The target was bacterial aspartate 1-decarboxylase: MQLNLLKSKIHRAEVTDLSLHYEGSLAVDRDFMTMVGLREYEKILVGNMANGERFETYAIAAPAGSKTISLNGATAHLGKRGDLLTIMSFAAFEAAEAETWQPKVLLLGEGNTKIIKRPVAA

The starting nanobody, numbered sequentially along its chain, was: EVQLVESGGRLVRTGGSLRLSCAASGFTLSNYEVGWFRQAPGKEREVVAAIYLAAGVTWHADFVKGRFTISRDNAKNTVYLQMNSLKPEDTAVYYCAAEDLFSPRNRYQYWGQGTQVTVSS

Co-folded model of the target and the binder:
């Protein structure tokens, strides 16, 4: 039996940009993506903590170190600059693997400048 | 072919300082997180500090905060643990480990052999 579990989570990511004129996606600082093992074009589930919107889109990389979180295209209607997002991706695991899986989680604060990455014991 | 080698562990007095090194060979650490772990006799292994090498983002466990500092020298493919204000409770074998952040199954798939740190009263 395969289980679909949380793989990557970027929590409390603050929206820095909105762009209605680009393809629908969420642009995320490449360092944030890498820290949680999130690749470009992965499907993500996004929750907006300010308004309760939940939507699916895909992630694209913004320049490393930019601290960018940008709602592009149609997703720009689902939030405003300053809103806090929860960004999640999922992967399929066999049941035995799922018993020990721990998701890769990043918590952001202070306009995406405070970065909390907690390592997992081996 | 991929190896992590710790060095610098030795006997020091309480209040002393020590710098551990973790040299990587056979791979470039750019997409890796490197952690320092320790294990005292009869205790579970615990994470001490970690660094994401590409951006230099660090984390330190609360029990070492203000005393230990993880750092890097990317040109030497080496990670360091500067240990200050050492206490007898810091006595342990110290390990470095590397995690490929894009591997969903492996949490720290590469480990060094360990280096002994002993802090005398």
């Amino acid at each position: 039996m395969q289980l679909n579990l949380l793989k990557s989570k970027i929590h409390r990511a603050e929206v820095t940009d909105l762009s209605l004129h680009y393809e629908g996606s969420l642009a995320v600082d490449r360092d944030f993506m890498t820290m949680v093992g999130l690749r470009e074009y992965e499907k993500i589930l996004v929750g907006n903590m300010a308004n309760g919107e939940r939507f699916e889109t895909y992630a694209i990389a913004a320049p490393a170190g930019s601290k960018t979180i940008s709602l592009n295209g149609a997703t720009a209607h689902l939030g405003k600059r300053g809103d806090l997002l929860t960004i999640m991706s999922f992967a399929a695991f066999e049941a035995a693997e799922a018993e020990t899986w721990q998701p890769k989680v990043l918590l952001l604060g202070e306009g995406n400048t405070k970065i909390i990455k907690r390592p997992v014991a081996a | 072919e991929v190896q992590l080698v710790e060095s610098g562990g030795r006997l020091v007095r309480t209040g002393g300082s020590l710098r551990l090194s973790c040299a990587a060979s056979g791979f470039t650490l750019s997409n890796y997180e490197v952690g320092w772990f320790r294990q005292a006799p009869g205790k579970e292994r615990e994470v001490v500090a970690a660094i994401y090498l590409a951006a230099g983002v660090t984390w330190h466990a609360d029990f070492v905060k203000g005393r230990f500092t993880i750092s890097r020298d990317n040109a030497k493919n080496t990670v360091y643990l500067q240990m200050n204000s050492l206490k007898p409770e810091d006595t342990a074998v110290y390990y470095c480990a590397a995690e490929d952040l894009f591997s969903p199954r492996n949490r720290y798939q590469y480990w060094g052999q360990g280096t002994q740190v002993t802090v005398s009263s």

All structures and effects on binding described here came from computation rather than experiment.

## Design 1: A50I

The A50I change in CDR2 was predicted to diminish binding sharply. In the starting design, which served as the parent, this alanine lay against target P119. With isoleucine, no reliable complex was obtained, suggesting that there was little room for a larger side chain beside the proline.

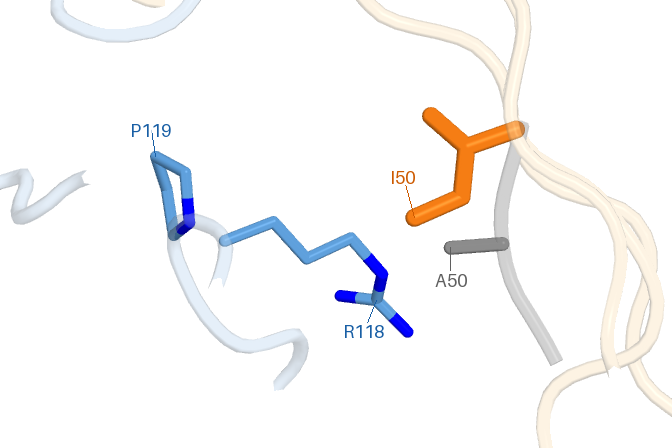
A50I beside target R118 and P119, with the old side chain in gray, the new one in orange and target residues in blue. Dashes in these pictures mark polar contacts in a single prediction; the discussion ignores those that don't recur across predictions.

## Design 2: L101I

In CDR3, L101I greatly diminished predicted binding. The parent's leucine rested on target T34 while its backbone hydrogen-bonded to target K104, but the variant could not be placed with confidence. Isoleucine is the same size as leucine, so its branch next to the backbone may have been the difficulty.

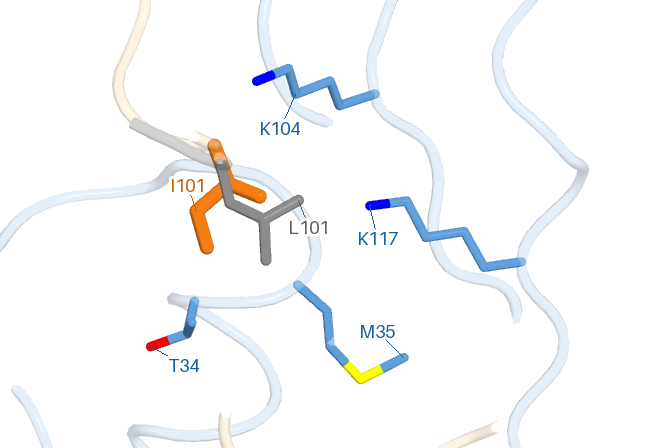
L101I with target T34, M35, K104 and K117.

## Design 3: F102L+Y108F

Together, F102L+Y108F were predicted to diminish binding severely. Of these CDR3 residues, F102 had covered target T34, G37 and R39, whereas Y108 only grazed target P119 and V120. The variant had no dependable pose. Loss of the ring at 102 seemed the likelier cause, although the changes were not separated.

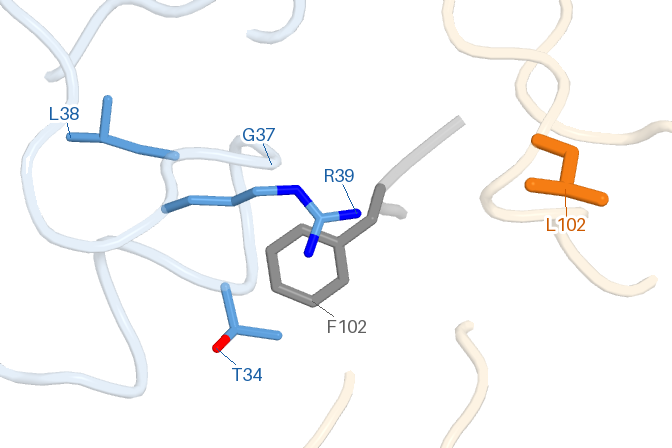
F102L overlaid on the parent's pose, near target T34, G37, L38 and R39.

## Design 4: L101P

L101P was predicted to boost binding, and this design became the parent. Proline preserved both the packing against target T34 and the backbone hydrogen bond to target K104. Elsewhere, binder N31 came to rest on target T34, and binder Y108 on target V120. Because proline restricts backbone rotation, it may have held CDR3 in a shape suited to this surface.

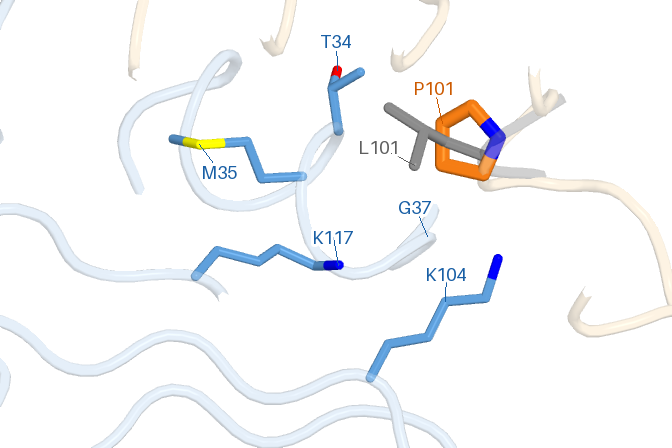
L101P with target T34, M35, G37, K104 and K117.

## Design 5: E99R

Predicted binding diminished steeply with E99R. The CDR3 glutamate had formed a salt bridge with target K104 and touched target V120. Arginine gave no convincing complex, plausibly because it removed that pairing and brought a positive charge toward the lysine.

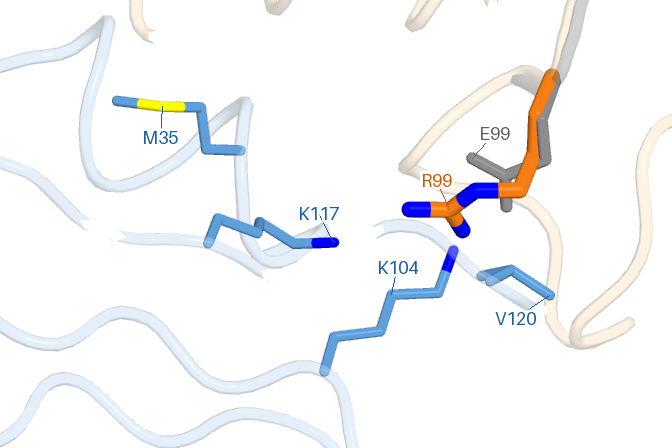
E99R superimposed on the parent's pose, with target M35, K104, K117 and V120.

## Design 6: W59Y+R107H

W59Y+R107H left predicted binding essentially unchanged, and the parent was retained. In CDR2, tyrosine kept the tryptophan's contact with target P119 but lost target R118. In CDR3, where arginine had merely brushed target T100 and V120, histidine hydrogen-bonded to the target's Q102 backbone and lay against its K104 and V120. Other contacts shifted too: binder L53 reached target T34, for example, as binder N31 left it. The gains and losses may have offset one another.

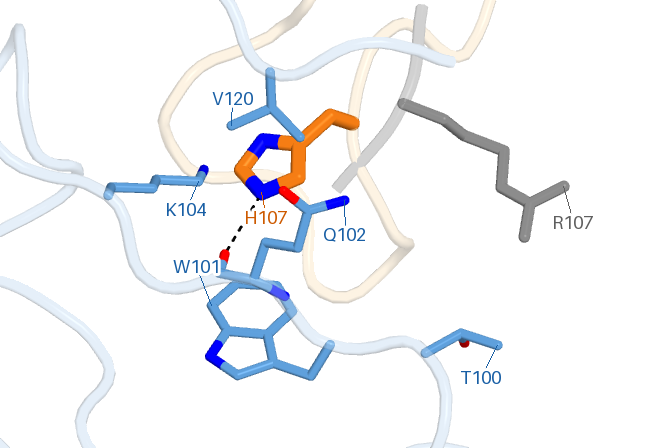
R107H with target T100, W101, Q102, K104 and V120.

## Design 7: A50Y

A50Y was predicted to diminish binding drastically. Alanine had fitted against target P119, whereas tyrosine yielded no trustworthy arrangement of the two proteins. Aliphatic and aromatic replacements had now both fared poorly, which pointed to size as the constraint.

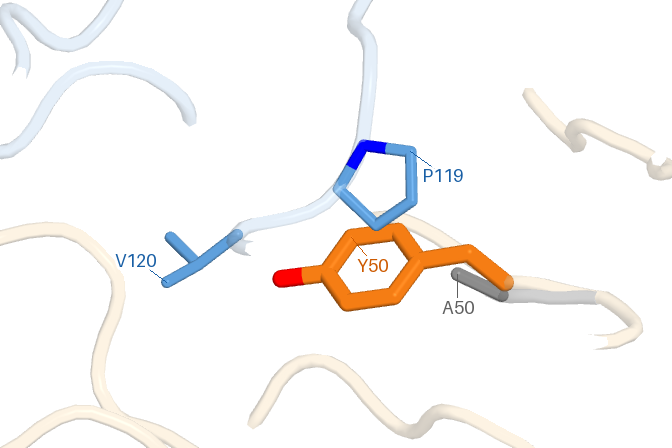
A50Y placed on the parent's pose, beside target P119 and V120.

## Design 8: Y52D+W59E

With Y52D+W59E, modelled binding was greatly diminished. In the parent's CDR2, Y52 packed against target M35 and K117 and hydrogen-bonded to K117 and the backbone of target R118, while W59 covered target R118 and P119. The variant could not be docked reliably. Acidic groups might seem suited to this basic stretch, but they apparently could not replace the broad aromatic surfaces.

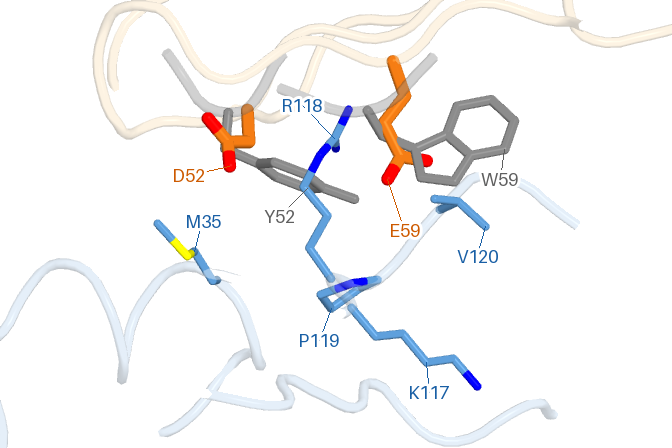
Y52D+W59E with target M35, K117, R118, P119 and V120.

## Design 9: Y52G+R107Y

The pair Y52G+R107Y was expected to diminish binding by a wide margin. Glycine removed the side chain that had spanned target M35 and K117, and no credible pose remained. Since binder R107 had scarcely met the target, the missing Y52 ring was the more probable cause, though the new tyrosine could have contributed.

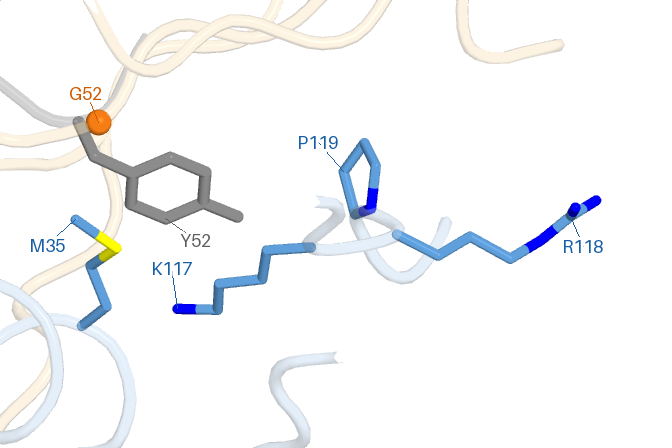
Y52G with target M35, K117, R118 and P119.

## Design 10: L53T+F102L

L53T+F102L strongly diminished computed binding. Binder L53 had no persistent target contact, while F102 had lain across target T34, G37 and R39. The variant's placement was uncertain, as in design 3. That shared result cast suspicion on F102L, perhaps because leucine lacks a flat face, but neither design isolated it.

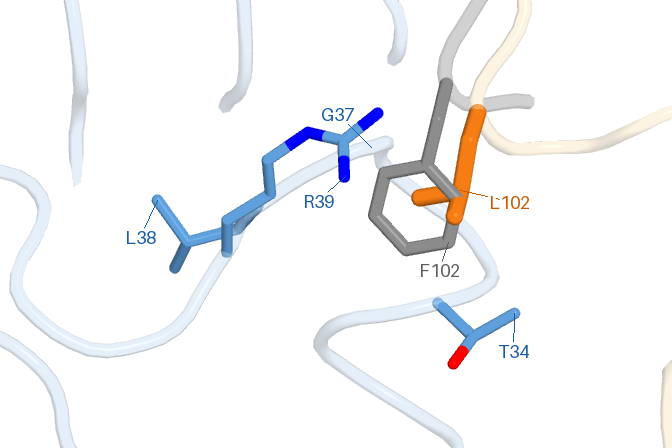
F102L with target T34, G37, L38 and R39.

## Design 11: S103D

Binding was predicted to diminish with S103D. At this CDR3 position, both serine and aspartate only skimmed target K104, so the added charge produced no salt bridge. Binder L53 gained contact with target T34, but binder N31, E33 and Y108 lost their packing against target T34, P119 and V120, respectively. The cost may therefore have been indirect.

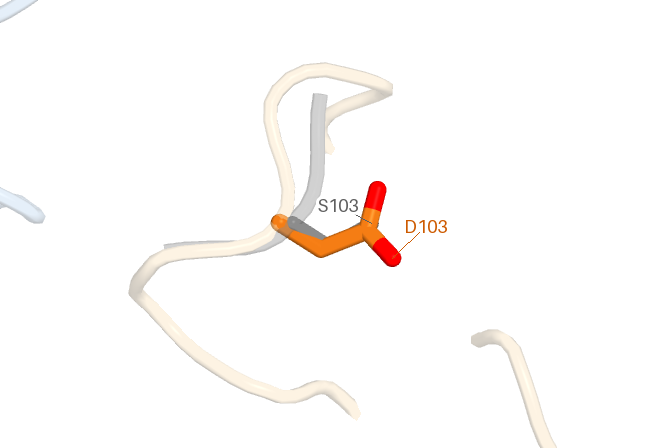
S103D, with no target residue near enough to be drawn.

## Design 12: E99M

E99M was predicted to diminish binding profoundly. Methionine could in principle have mimicked the glutamate's packing against target V120, but not its salt bridge with target K104, and no well-defined complex emerged. Taken with E99R, this implied that the negative charge itself mattered.

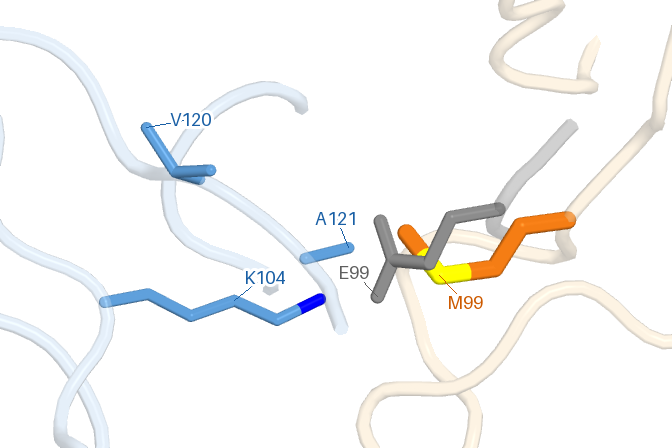
E99M with target K104, V120 and A121.

## Design 13: Y52S

On its own, Y52S sharply diminished predicted binding. The nanobody adopted a different pose, in which serine met target A62 and P63 instead of the tyrosine's partners, target M35, K117 and R118. In keeping with the aspartate and glycine variants, this suggested that the tyrosine helped anchor the binder at its site.

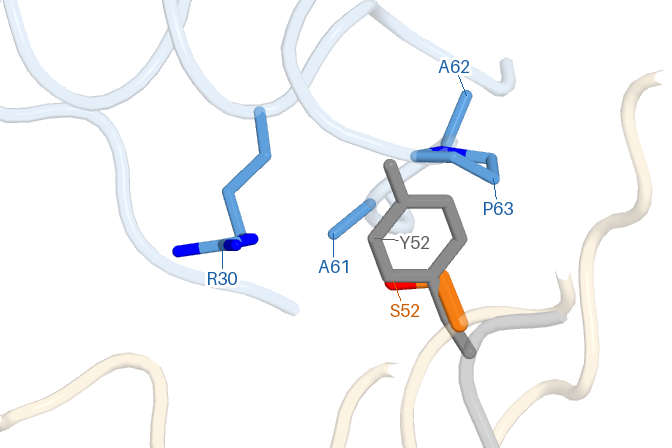
Y52S with the parent overlaid on the new pose, near target R30, A61, A62 and P63.

## Design 14: F102W

Modelled binding diminished greatly with F102W. Tryptophan retained the phenylalanine's contacts with target T34, G37 and R39 and added target L38, so the contacts alone did not explain the result. The larger ring may have fitted less comfortably despite reaching further.

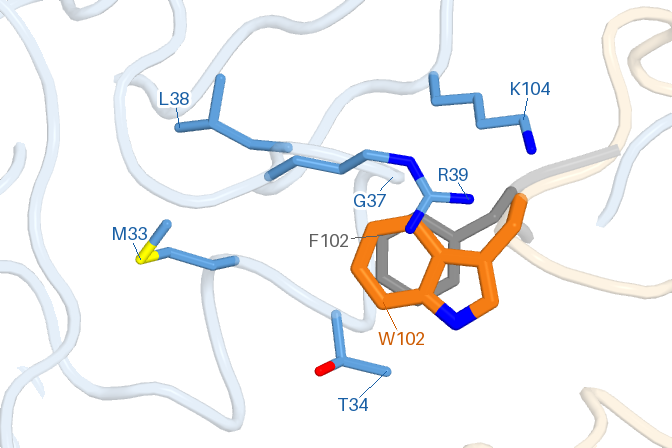
F102W with target residues including T34, G37, L38 and R39.

## Design 15: F102E+N106S

Combining F102E+N106S was predicted to diminish binding severely. Glutamate put a charge in place of the ring that had covered target T34, G37 and R39. Serine shortened a CDR3 asparagine that had rested on target W101 and V120 and hydrogen-bonded to the target's Q102 backbone. No reliable pose was found, and either change could have been responsible.

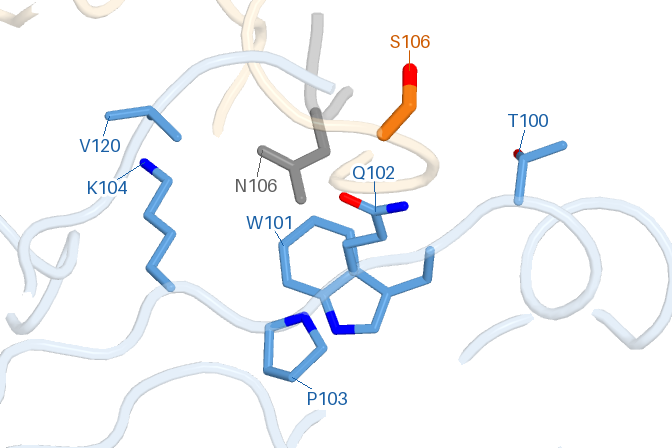
N106S with target residues including W101, Q102, K104 and V120.

## Design 16: L53V+R107E

L53V+R107E boosted predicted binding, and both changes joined L101P in the new parent. Valine settled against target T34, whereas leucine had made no lasting contact. Glutamate, like the arginine before it, stayed at the margin near target V120. Binder A54 gained contact with target D31, while binder N31 and E33 lost some packing and Y52 lost its hydrogen bond to the target's R118 backbone. A closer fit of CDR2 to the target helix may have helped, as may the charge reversal near a basic surface, but neither change was tested alone.

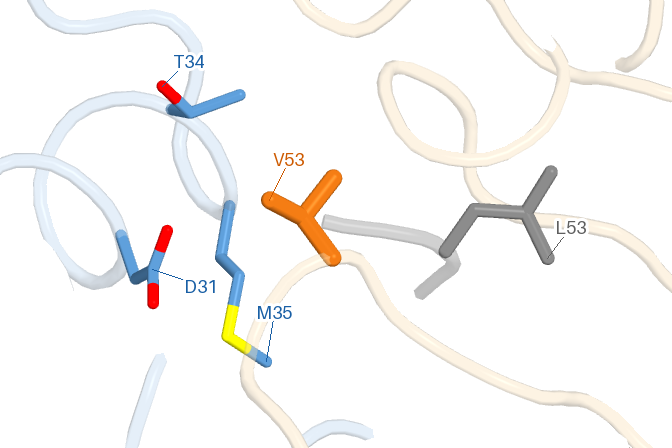
L53V with target D31, T34 and M35.

## Design 17: V57L+F102Y

Relative to this parent, V57L+F102Y was predicted to diminish binding. In CDR2, leucine kept the valine's contact with target I115 and added target M35. Tyrosine likewise kept the phenylalanine's contacts and added target L38. These gains did not account for the decline, although the outcome echoed the enlargement of the ring in F102W.

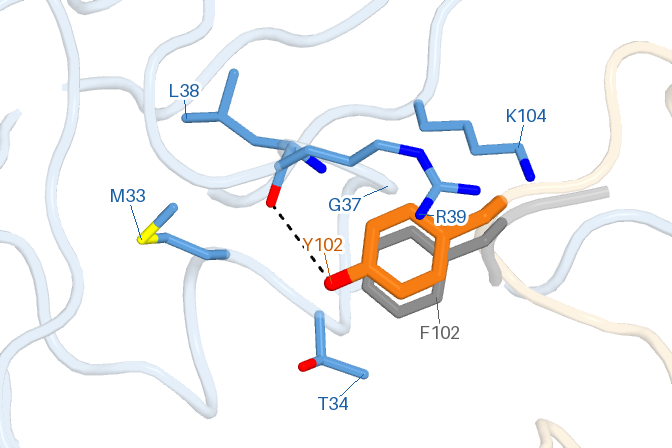
F102Y with target residues including T34, G37, L38 and R39.

## Design 18: P101T+F102Q

P101T+F102Q was expected to diminish binding drastically. The parent's proline and phenylalanine had together engaged target T34, G37, R39 and K104, and the variant could not be positioned with any certainty. Threonine branches next to the backbone, as isoleucine does, and glutamine lacks an aromatic ring, so both changes were plausible causes.

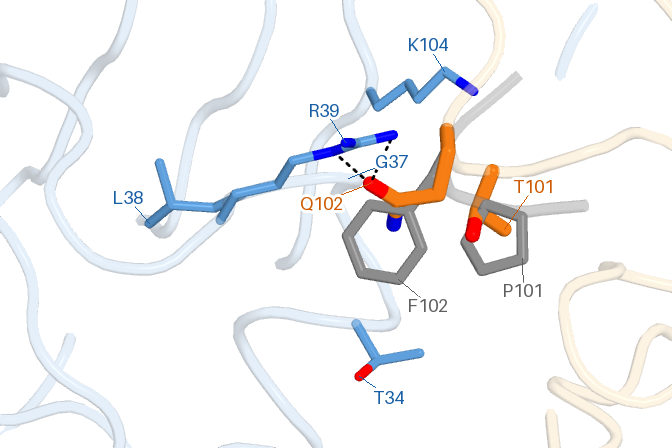
P101T+F102Q with target T34, G37, L38, R39 and K104.

## What the predictions favored

The best design overall was design 16, carrying L53V+L101P+R107E. It had a confidently modelled interface and was predicted to bind far better than the starting nanobody.

Its sequence was: EVQLVESGGRLVRTGGSLRLSCAASGFTLSNYEVGWFRQAPGKEREVVAAIYVAAGVTWHADFVKGRFTISRDNAKNTVYLQMNSLKPEDTAVYYCAAEDPFSPRNEYQYWGQGTQVTVSS

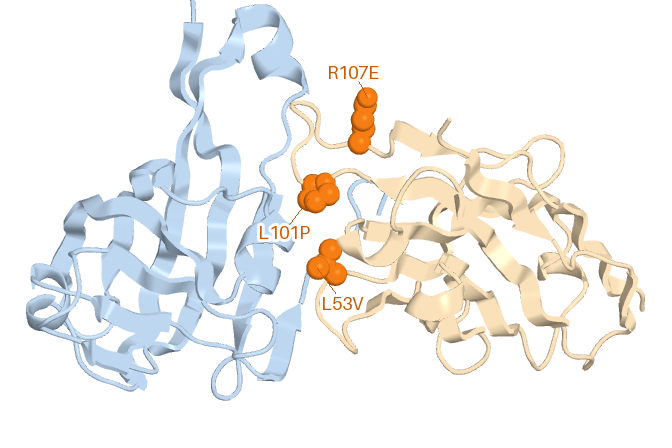
The final complex, with the target in pale blue, the binder in pale orange and side chains that differ from the start as orange spheres.

In CDR3, the predictions favored an acidic residue at 99 to pair with target K104, proline at 101 against target T34, and phenylalanine at 102 across target T34, G37 and R39. Backbone hydrogen bonds from binder P101 and S103 to target K104 accompanied these contacts, as did a hydrogen bond from binder N106 to the target's Q102 backbone.

In CDR2, they favored a small residue at 50 beside target P119, tyrosine at 52 against target M35 and K117, and probably an aromatic residue at 59 over target P119. Valine at 53 and glutamate at the peripheral CDR3 position 107 were supported only as a pair. The salt bridge from binder E33 in CDR1 to target K117 was present in both the starting and final designs, but its importance was not tested.

The predictions argued against adding bulk at binder position 50, shrinking 52, removing the negative charge at 99, branching next to the backbone at 101, or placing aspartate at 103. Every design that replaced F102 also fared worse, even when a larger ring touched more of the target. On this surface, matching shape and charge appeared to matter more than adding contacts.